# Nanobody swaps against an Atopostipes ribonuclease inhibitor

The target is a ribonuclease inhibitor from Atopostipes.

Target sequence: MKIMVIDGDFMVTKDLMYAHLNRVFSFPKYFGSNLDALWDVLNESSEPTVVEFTHVNAVIEHLGKYGEKLVSIFHQLDEENEFYTVNFYPGEIKANK

Starting nanobody, numbered sequentially along the chain: QVQLQESGGGLVQAGGSLRLSCAASGSIFDINAMGWYRQAPGKQRELVAAIMKKGATSYANSVKGRFTISRDNAANTVYLQMNSLKPEDTAVYYCNVVARLRYELARDYWGQGTQVTVSS

Backbone model:
């Protein structure tokens, strides 16, 4: 069973978010680096997978509405795909604004 | 801590059946997944079967239709019913549990392994 750790602290821009996700999930070469493509590649496998989504508050702080859409995709993945379990971790309170 | 107690291995003739059990104990907050791996001499460890928290099951192609994974949630126990056993099923079988302790990330826990030997 796979354990995938993704970290909102690394998701400072959209490009860095997709680079981080690609590094963790090893997406295929044709990955188009958009949210619809992300949903499709995450659902291509039936391999049992546990996702640890850490520092969730950081991705929302960095990316605003786009970060909220990413978090919603992982909530939908957890809800709709039985081969995934996603755990969400808000993260520590940051002193930096 | 999480401790895994495996049982049910042994020697069986081809065509026979065995049932493996693995009980997880300790300060477990949540079990995300449970499963069985096997490793034959000179081969890589391979996933045999897994059962996710929500009940989805996954099987290696070589065991589909012969093996059935199940769990007892109240006992934190996973079972592998192995029917129509073949000599190529001979391996050490390892329980694998992906679990969270309270306030911690999920991690892998592994059993000590139990030998399954299928004679022709």
């Amino acid at each position: 069973m796979k354990i995938m750790v993704i970290d909102g602290d690394f998701m400072v821009t959209k490009d860095l978010m997709y680079a981080h996700l690609n590094r963790v999930f090893s997406f295929p070469k044709y990955f188009g680096s958009n949210l619809d493509a992300l949903w499709d590649v995450l659902n291509e496998s039936s391999e049992p997978t546990v996702v640890e989504f850490t520092h969730v508050n950081a991705v929302i702080e960095h990316l605003g509405k786009y970060g909220e859409k990413l978090v919603s995709i992982f909530h939908q993945l957890d809800e709709e795909n039985e081969f995934y379990t996603v755990n969400f971790y808000p993260g520590e309170i940051k002193a930096n604004k | 801590q999480v401790q895994l107690q495996e049982s049910g291995g042994g020697l069986v003739q081809a065509g026979g059946s065995l049932r493996l059990s693995c009980a997880a104990s300790g300060s477990i907050f949540d079990i995300n997944a449970m499963g069985w791996y096997r490793q034959a001499p000179g081969k890589q460890r391979e996933l045999v079967a897994a059962i996710m928290k929500k009940g989805a099951t996954s099987y290696a192609n070589s065991v589909k239709g012969r093996f059935t994974i199940s769990r007892d949630n109240a006992a934190n126990t996973v079972y592998l019913q192995m029917n129509s056993l073949k000599p190529e099923d001979t391996a050490v079988y390892y329980c694998n549990v992906v679990a969270r302790l309270r306030y911690e990330l999920a991690r892998d826990y592994w059993g000590q392994g139990t030998q399954v030997t299928v004679s022709s």

Structures and binding effects are computed rather than measured, with designs compared by how a model scores their interfaces.

## R100L, L105P and A106P

These swaps fall in the binder's CDR3 loop, where Arg100 hydrogen-bonds to target Tyr89, Leu105 rests on target Glu52 and Tyr89, and the Ala106 backbone hydrogen-bonds to that glutamate. The mutant heavily underperforms the start in silico and has no reliable placement. Proline lacks a backbone NH and could break the bond to Glu52, though the swaps' effects cannot be separated.

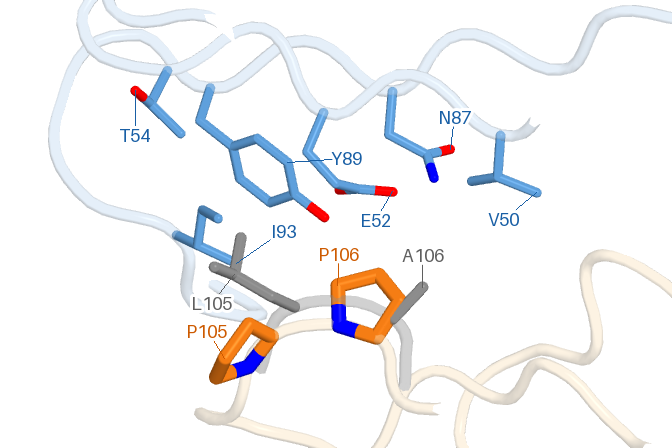
Binder swaps L105P and A106P, with old side chains gray and new ones orange, near target Glu52, Thr54 and Tyr89 in blue. Only one of the repeated predictions is pictured each time, with dashes for its possible hydrogen bonds; the description keeps to bonds found in a majority of the models.

## G35H, R100Y and D108G

Binder Gly35 in CDR1 grazes target Met1, while in CDR3, Arg100 bonds to target Tyr89 and Asp108 skims target Ile3. Predicted affinity is far lower than at the start. The binding geometry becomes uncertain, but histidine may crowd Met1, and losing the arginine may add to the cost.

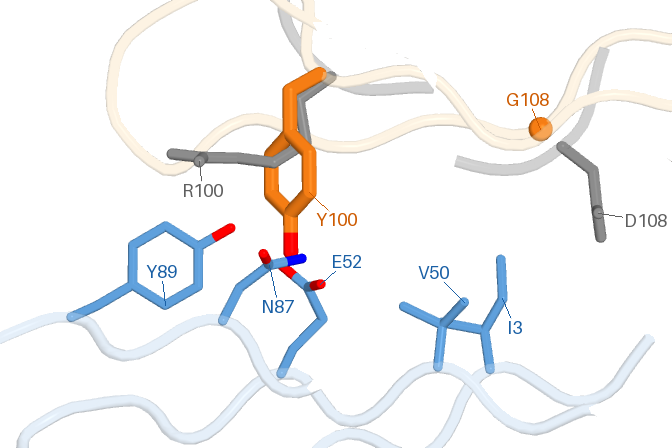
R100Y and D108G, overlaid on the earlier design's pose, near target Ile3, Asn87 and Tyr89.

## M52H and L105P

Binder Met52 in CDR2 lies against target Pro48 and Phe83, and Leu105 against target Glu52 and Tyr89. This pair is far inferior to the start by the score. No dependable complex emerges; a polar ring on a hydrophobic patch, a stiffened CDR3, or both could be responsible.

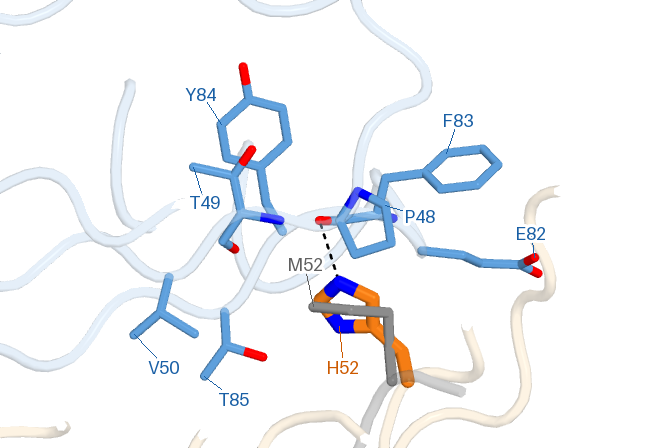
M52H beside target Pro48, Phe83 and Tyr84.

## M52L

This swap changes only the binder methionine that meets target Pro48 and Phe83. Predicted affinity is again far lower, and the model cannot place the nanobody with confidence. Because leucine is also hydrophobic, shape is the likelier problem: its branched end may not fit where flexible methionine does.

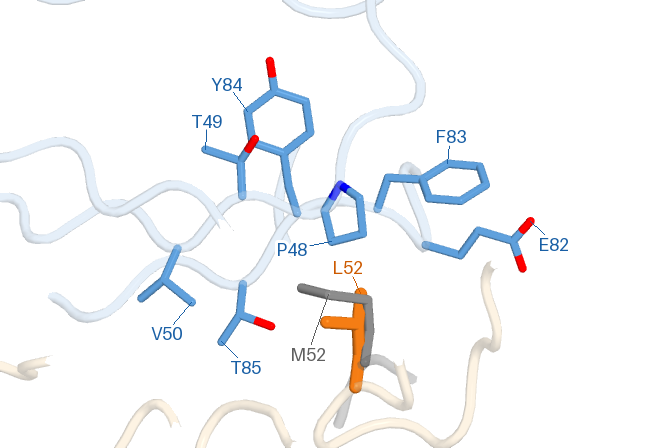
M52L beside target Pro48, Phe83 and Tyr84.

## A56V

Binder Ala56 in CDR2 sits against target Glu82 and Phe83. The valine mutant underperforms the start by a wide margin in silico. Its contacts cannot be read reliably, but the result suggests room for little more than a methyl group.

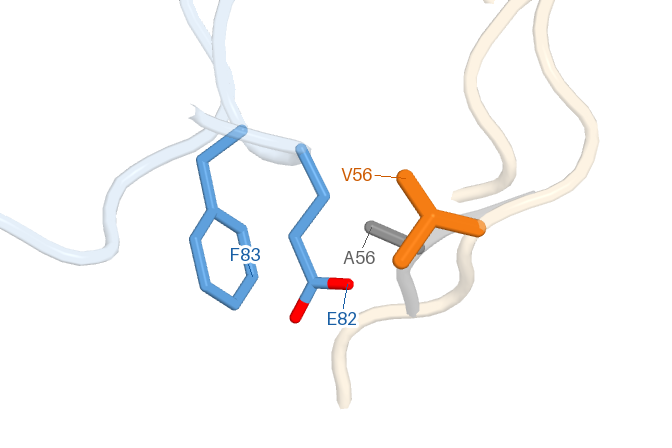
A56V next to target Glu82 and Phe83.

## Y103G

Binder Tyr103 in CDR3 has no consistent contact with the target. The mutant is superior by the score and becomes the running best. Glycine makes no consistent contact either, so the contacts do not explain the gain.

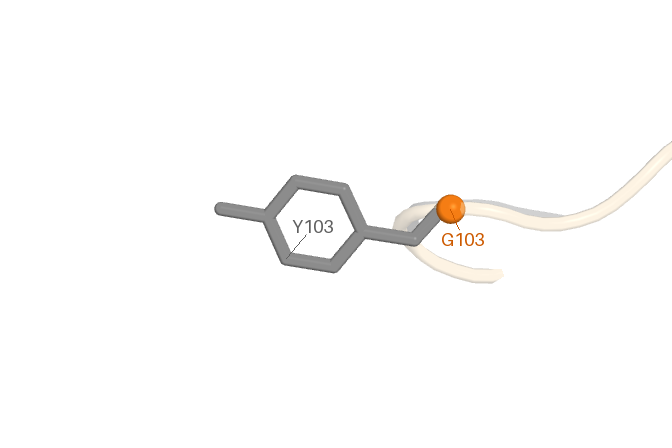
Y103G, with no target residue near enough to draw.

## K53S and D108R

Binder Lys53 in CDR2 only brushes target Thr85, as Asp108 does target Ile3. Predicted affinity is higher, and both swaps join Y103G in the running best.

Ser53 now hydrogen-bonds to Thr85, and Arg108 to the backbone of target Met1. Binder Arg100 gains a bond to target Asn87 and Ala106 settles against target Glu52, while packing is lost between Arg100 and target Tyr89 and between binder Val98 and Met1. The added hydrogen bonds plausibly help, though neither swap can be credited alone.

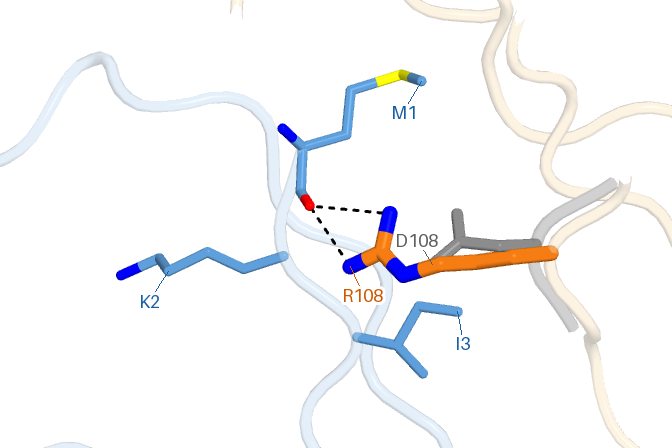
D108R near target Met1, Lys2 and Ile3.

## R100L

In the running best, binder Arg100 hydrogen-bonds to target Asn87 and Tyr89 and leans on the asparagine. The mutant is inferior by the score and is dropped. Leucine hardly reaches either residue, and binder Leu105 and Ala106 lose their packing against target Ile93 and Glu52, respectively. Arginine's reach and hydrogen-bond donors appear to secure this stretch of CDR3.

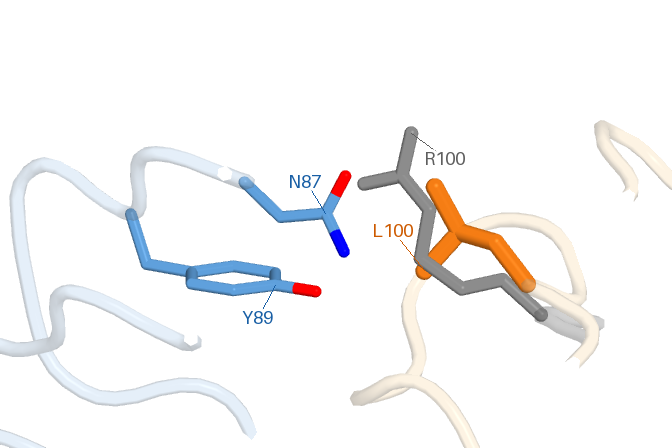
R100L facing target Asn87 and Tyr89.

## N96S and R108Q

Both binder CDR3 residues meet target Met1, Asn96 by packing and Arg108 by a hydrogen bond to its backbone. The mutant outperforms the running best in silico and replaces it.

Ser96 and Gln108 make only glancing contacts. Binder Val98 regains its contact with Met1, and Ser53 loses its bond to target Thr85. Shorter side chains may let Met1 settle against the valine, and the lost hydrogen bonds seem dispensable.

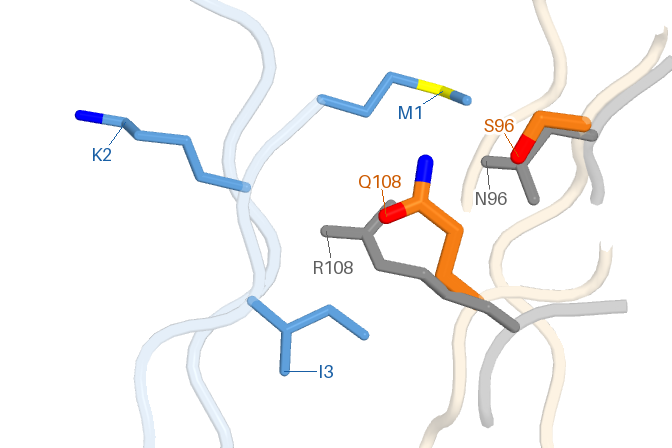
N96S and R108Q around target Met1, Lys2 and Ile3.

## M52A, T57A and R102P

In the binder's CDR2, Met52 now contacts target Pro48, Phe83 and Tyr84, and Thr57 grazes Phe83; Arg102 in CDR3 has no stable partner. Predicted affinity is higher, and all three swaps carry forward.

Ala52 keeps Pro48 and Phe83, Ala57 stays marginal, and Pro102 just reaches target Lys97. Binder framework Leu47 gains contact with target Glu47, while binder Ser58 eases off Pro48. Alanine may fit where leucine's branches could not, and proline may steady CDR3, but their separate contributions are unknown.

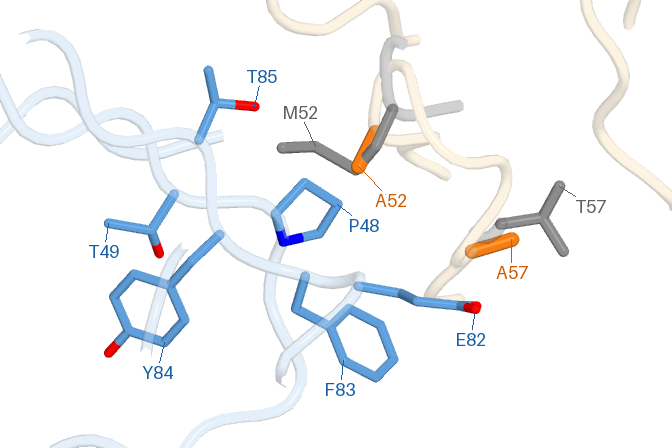
M52A and T57A near target Pro48, Phe83 and Tyr84.

## A50D and S96N

Binder Ala50 in CDR2 nestles against target Met1 and Pro48, while Ser96 lightly touches Met1. By the score, the mutant is far inferior to the running best.

Asp50 keeps both contacts and bonds to the Met1 backbone, but brings its negative charge close to target Glu47. Binder Leu47 loses its packing with that glutamate, as does Leu105 with target Thr54. Asn96 makes little contact and appears in earlier running bests, so repulsion or burial of the aspartate is the likelier cause.

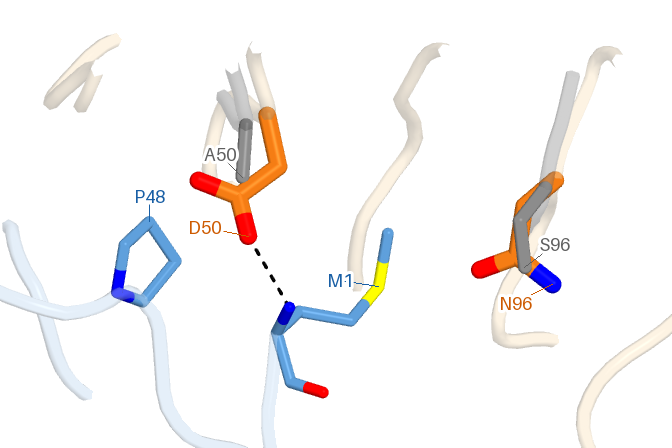
A50D and S96N beside target Met1 and Pro48.

## S53D, G103S and L105F

Binder Ser53 skims target Thr85, Gly103 skims target Ile93 and Asn96, and Leu105 lies across target Glu52, Thr54, Tyr89 and Ile93. Predicted affinity is about unchanged, so the running best stands. Asp53 hydrogen-bonds to Thr85, Ser103 has no lasting contact, and Phe105 retains only Thr54 and Tyr89. The new bond may offset the reduced packing.

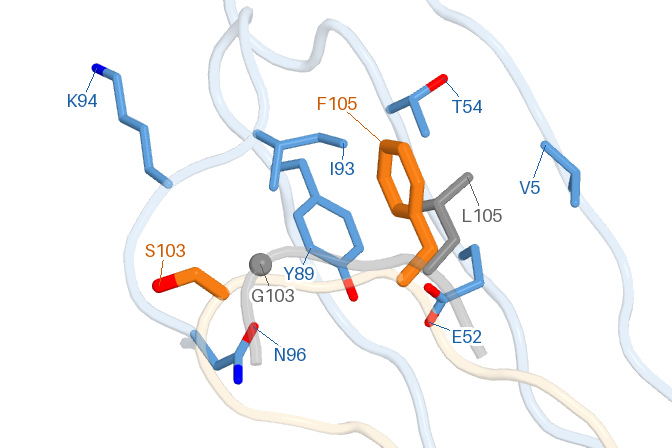
G103S and L105F near target Glu52, Thr54, Tyr89 and Ile93.

## G35N

Binder Gly35 sits just within reach of target Met1. The mutant falls far below the running best by the score and yields no trustworthy pose. Together with the earlier histidine mutant, this suggests that a side chain here crowds Met1 or disturbs the nanobody's own fold.

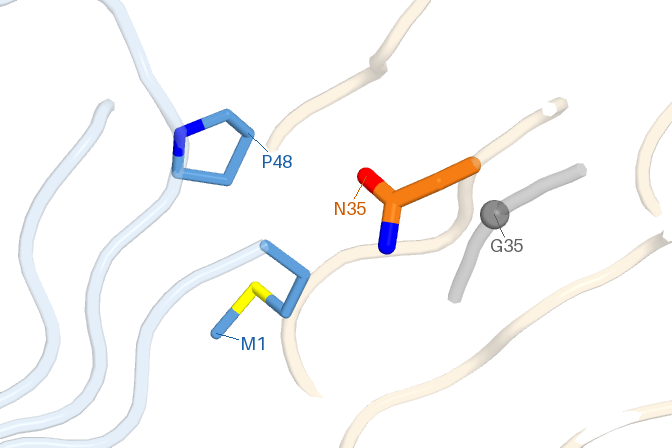
G35N near target Met1 and Pro48.

## A33L

Binder Ala33 in CDR1 rests on target Met1. The mutant performs about level with the running best in silico and is not kept. Leucine extends to target Pro48, Thr49 and Val50 as well, but binder Ala52 loses its hold on target Pro48 and Phe83, and Leu47 on target Glu47. The extra bulk seems merely to redistribute the packing.

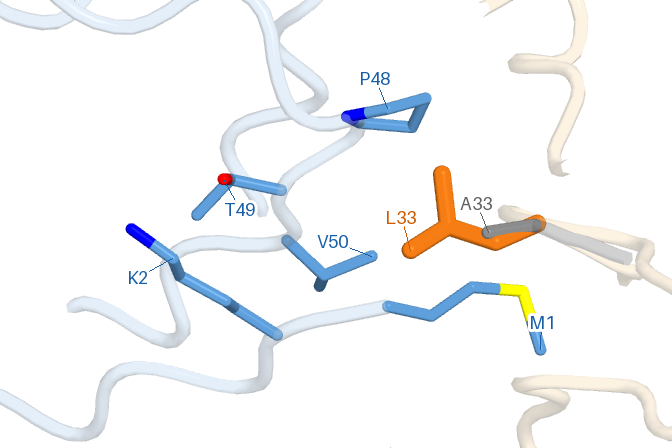
A33L among target Met1, Pro48, Thr49 and Val50.

## S58D and E104G

Binder Ser58 in CDR2 brushes target Ser46, Glu47, Pro48 and Phe83, and Glu104 in CDR3 brushes target Tyr89, Ile93 and Asn96. Predicted affinity is far lower than for the running best, and the placement is uncertain. Aspartate may repel Glu47, or glycine may loosen the loop beside binder Leu105.

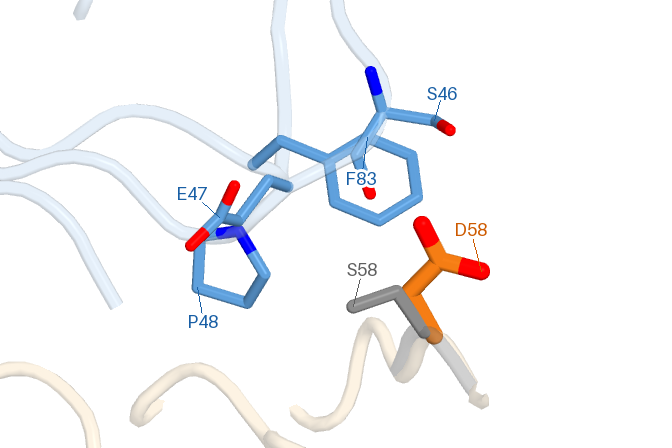
S58D, overlaid on the earlier design's pose, near target Ser46, Glu47, Pro48 and Phe83.

## P102E and G103Y

Binder Pro102 makes faint contact with target Lys97, and Gly103 with target Ile93 and Asn96. The mutant roughly ties by the score, leaving the running best in place. Glu102 grazes Asn96, and Tyr103 lies against target Lys94, Ala95 and Lys97. Since removing this tyrosine helps in the starting design, its effect probably depends on the surrounding residues.

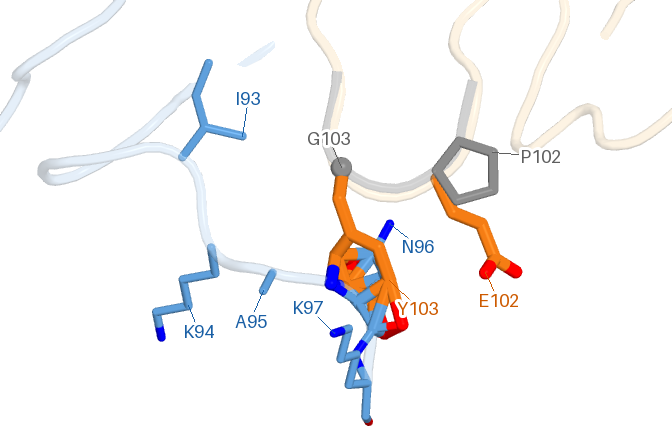
P102E and G103Y along the target stretch from Ile93 to Lys97.

## The final design and what the target favors

The overall best carries M52A, K53S, T57A, N96S, R102P, Y103G and D108Q. Its predicted affinity is far higher than the start's, and its interface is modelled with confidence.

Final sequence: QVQLQESGGGLVQAGGSLRLSCAASGSIFDINAMGWYRQAPGKQRELVAAIASKGAASYANSVKGRFTISRDNAANTVYLQMNSLKPEDTAVYYCSVVARLPGELARQYWGQGTQVTVSS

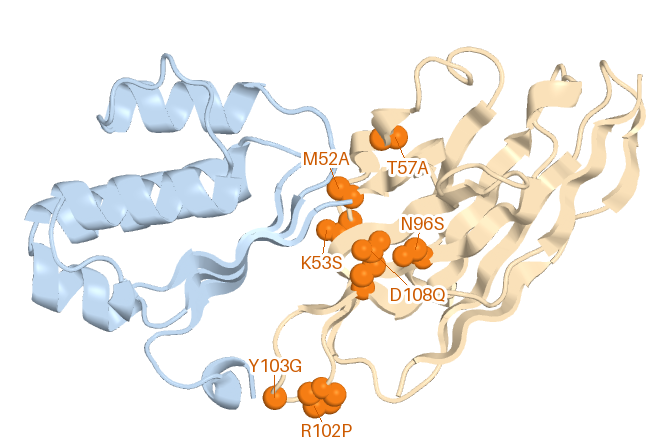
The final complex, with the target pale blue, the binder pale orange and side chains that differ from the start as orange spheres.

The predictions favor a compact, largely nonpolar cradle for target Met1. Binder Ala33, Ala50 and Val98 supply it, with Tyr37 bonding to the Met1 backbone and Gly35 apparently leaving room. Position 33 accepts leucine without benefit. Small side chains also suit the target's Pro48, Glu82 and Phe83 patch, met by binder Ala52 and Ala56, while binder Lys54 forms a salt bridge with target Asp78.

Along the target's strands, the favored design offers a long hydrogen-bond donor, Arg100, to target Asn87 and Tyr89, and a hydrophobic Leu105 to the surface around target Thr54 and Tyr89. Binder Asn32 also bonds to Asn87, and the Ala106 backbone to target Glu52. The roles of Asn32, Tyr37 and Lys54 rest on modelled contacts alone.

The predictions disfavor asparagine at binder position 35, leucine at 52 or 100, and valine at 56. Less directly, combined swaps argue against proline at 105 or 106 and against acidic residues at 50 or 58, near target Glu47. Across these mutants, fit and compatible charge appear to matter more than simply adding contacts.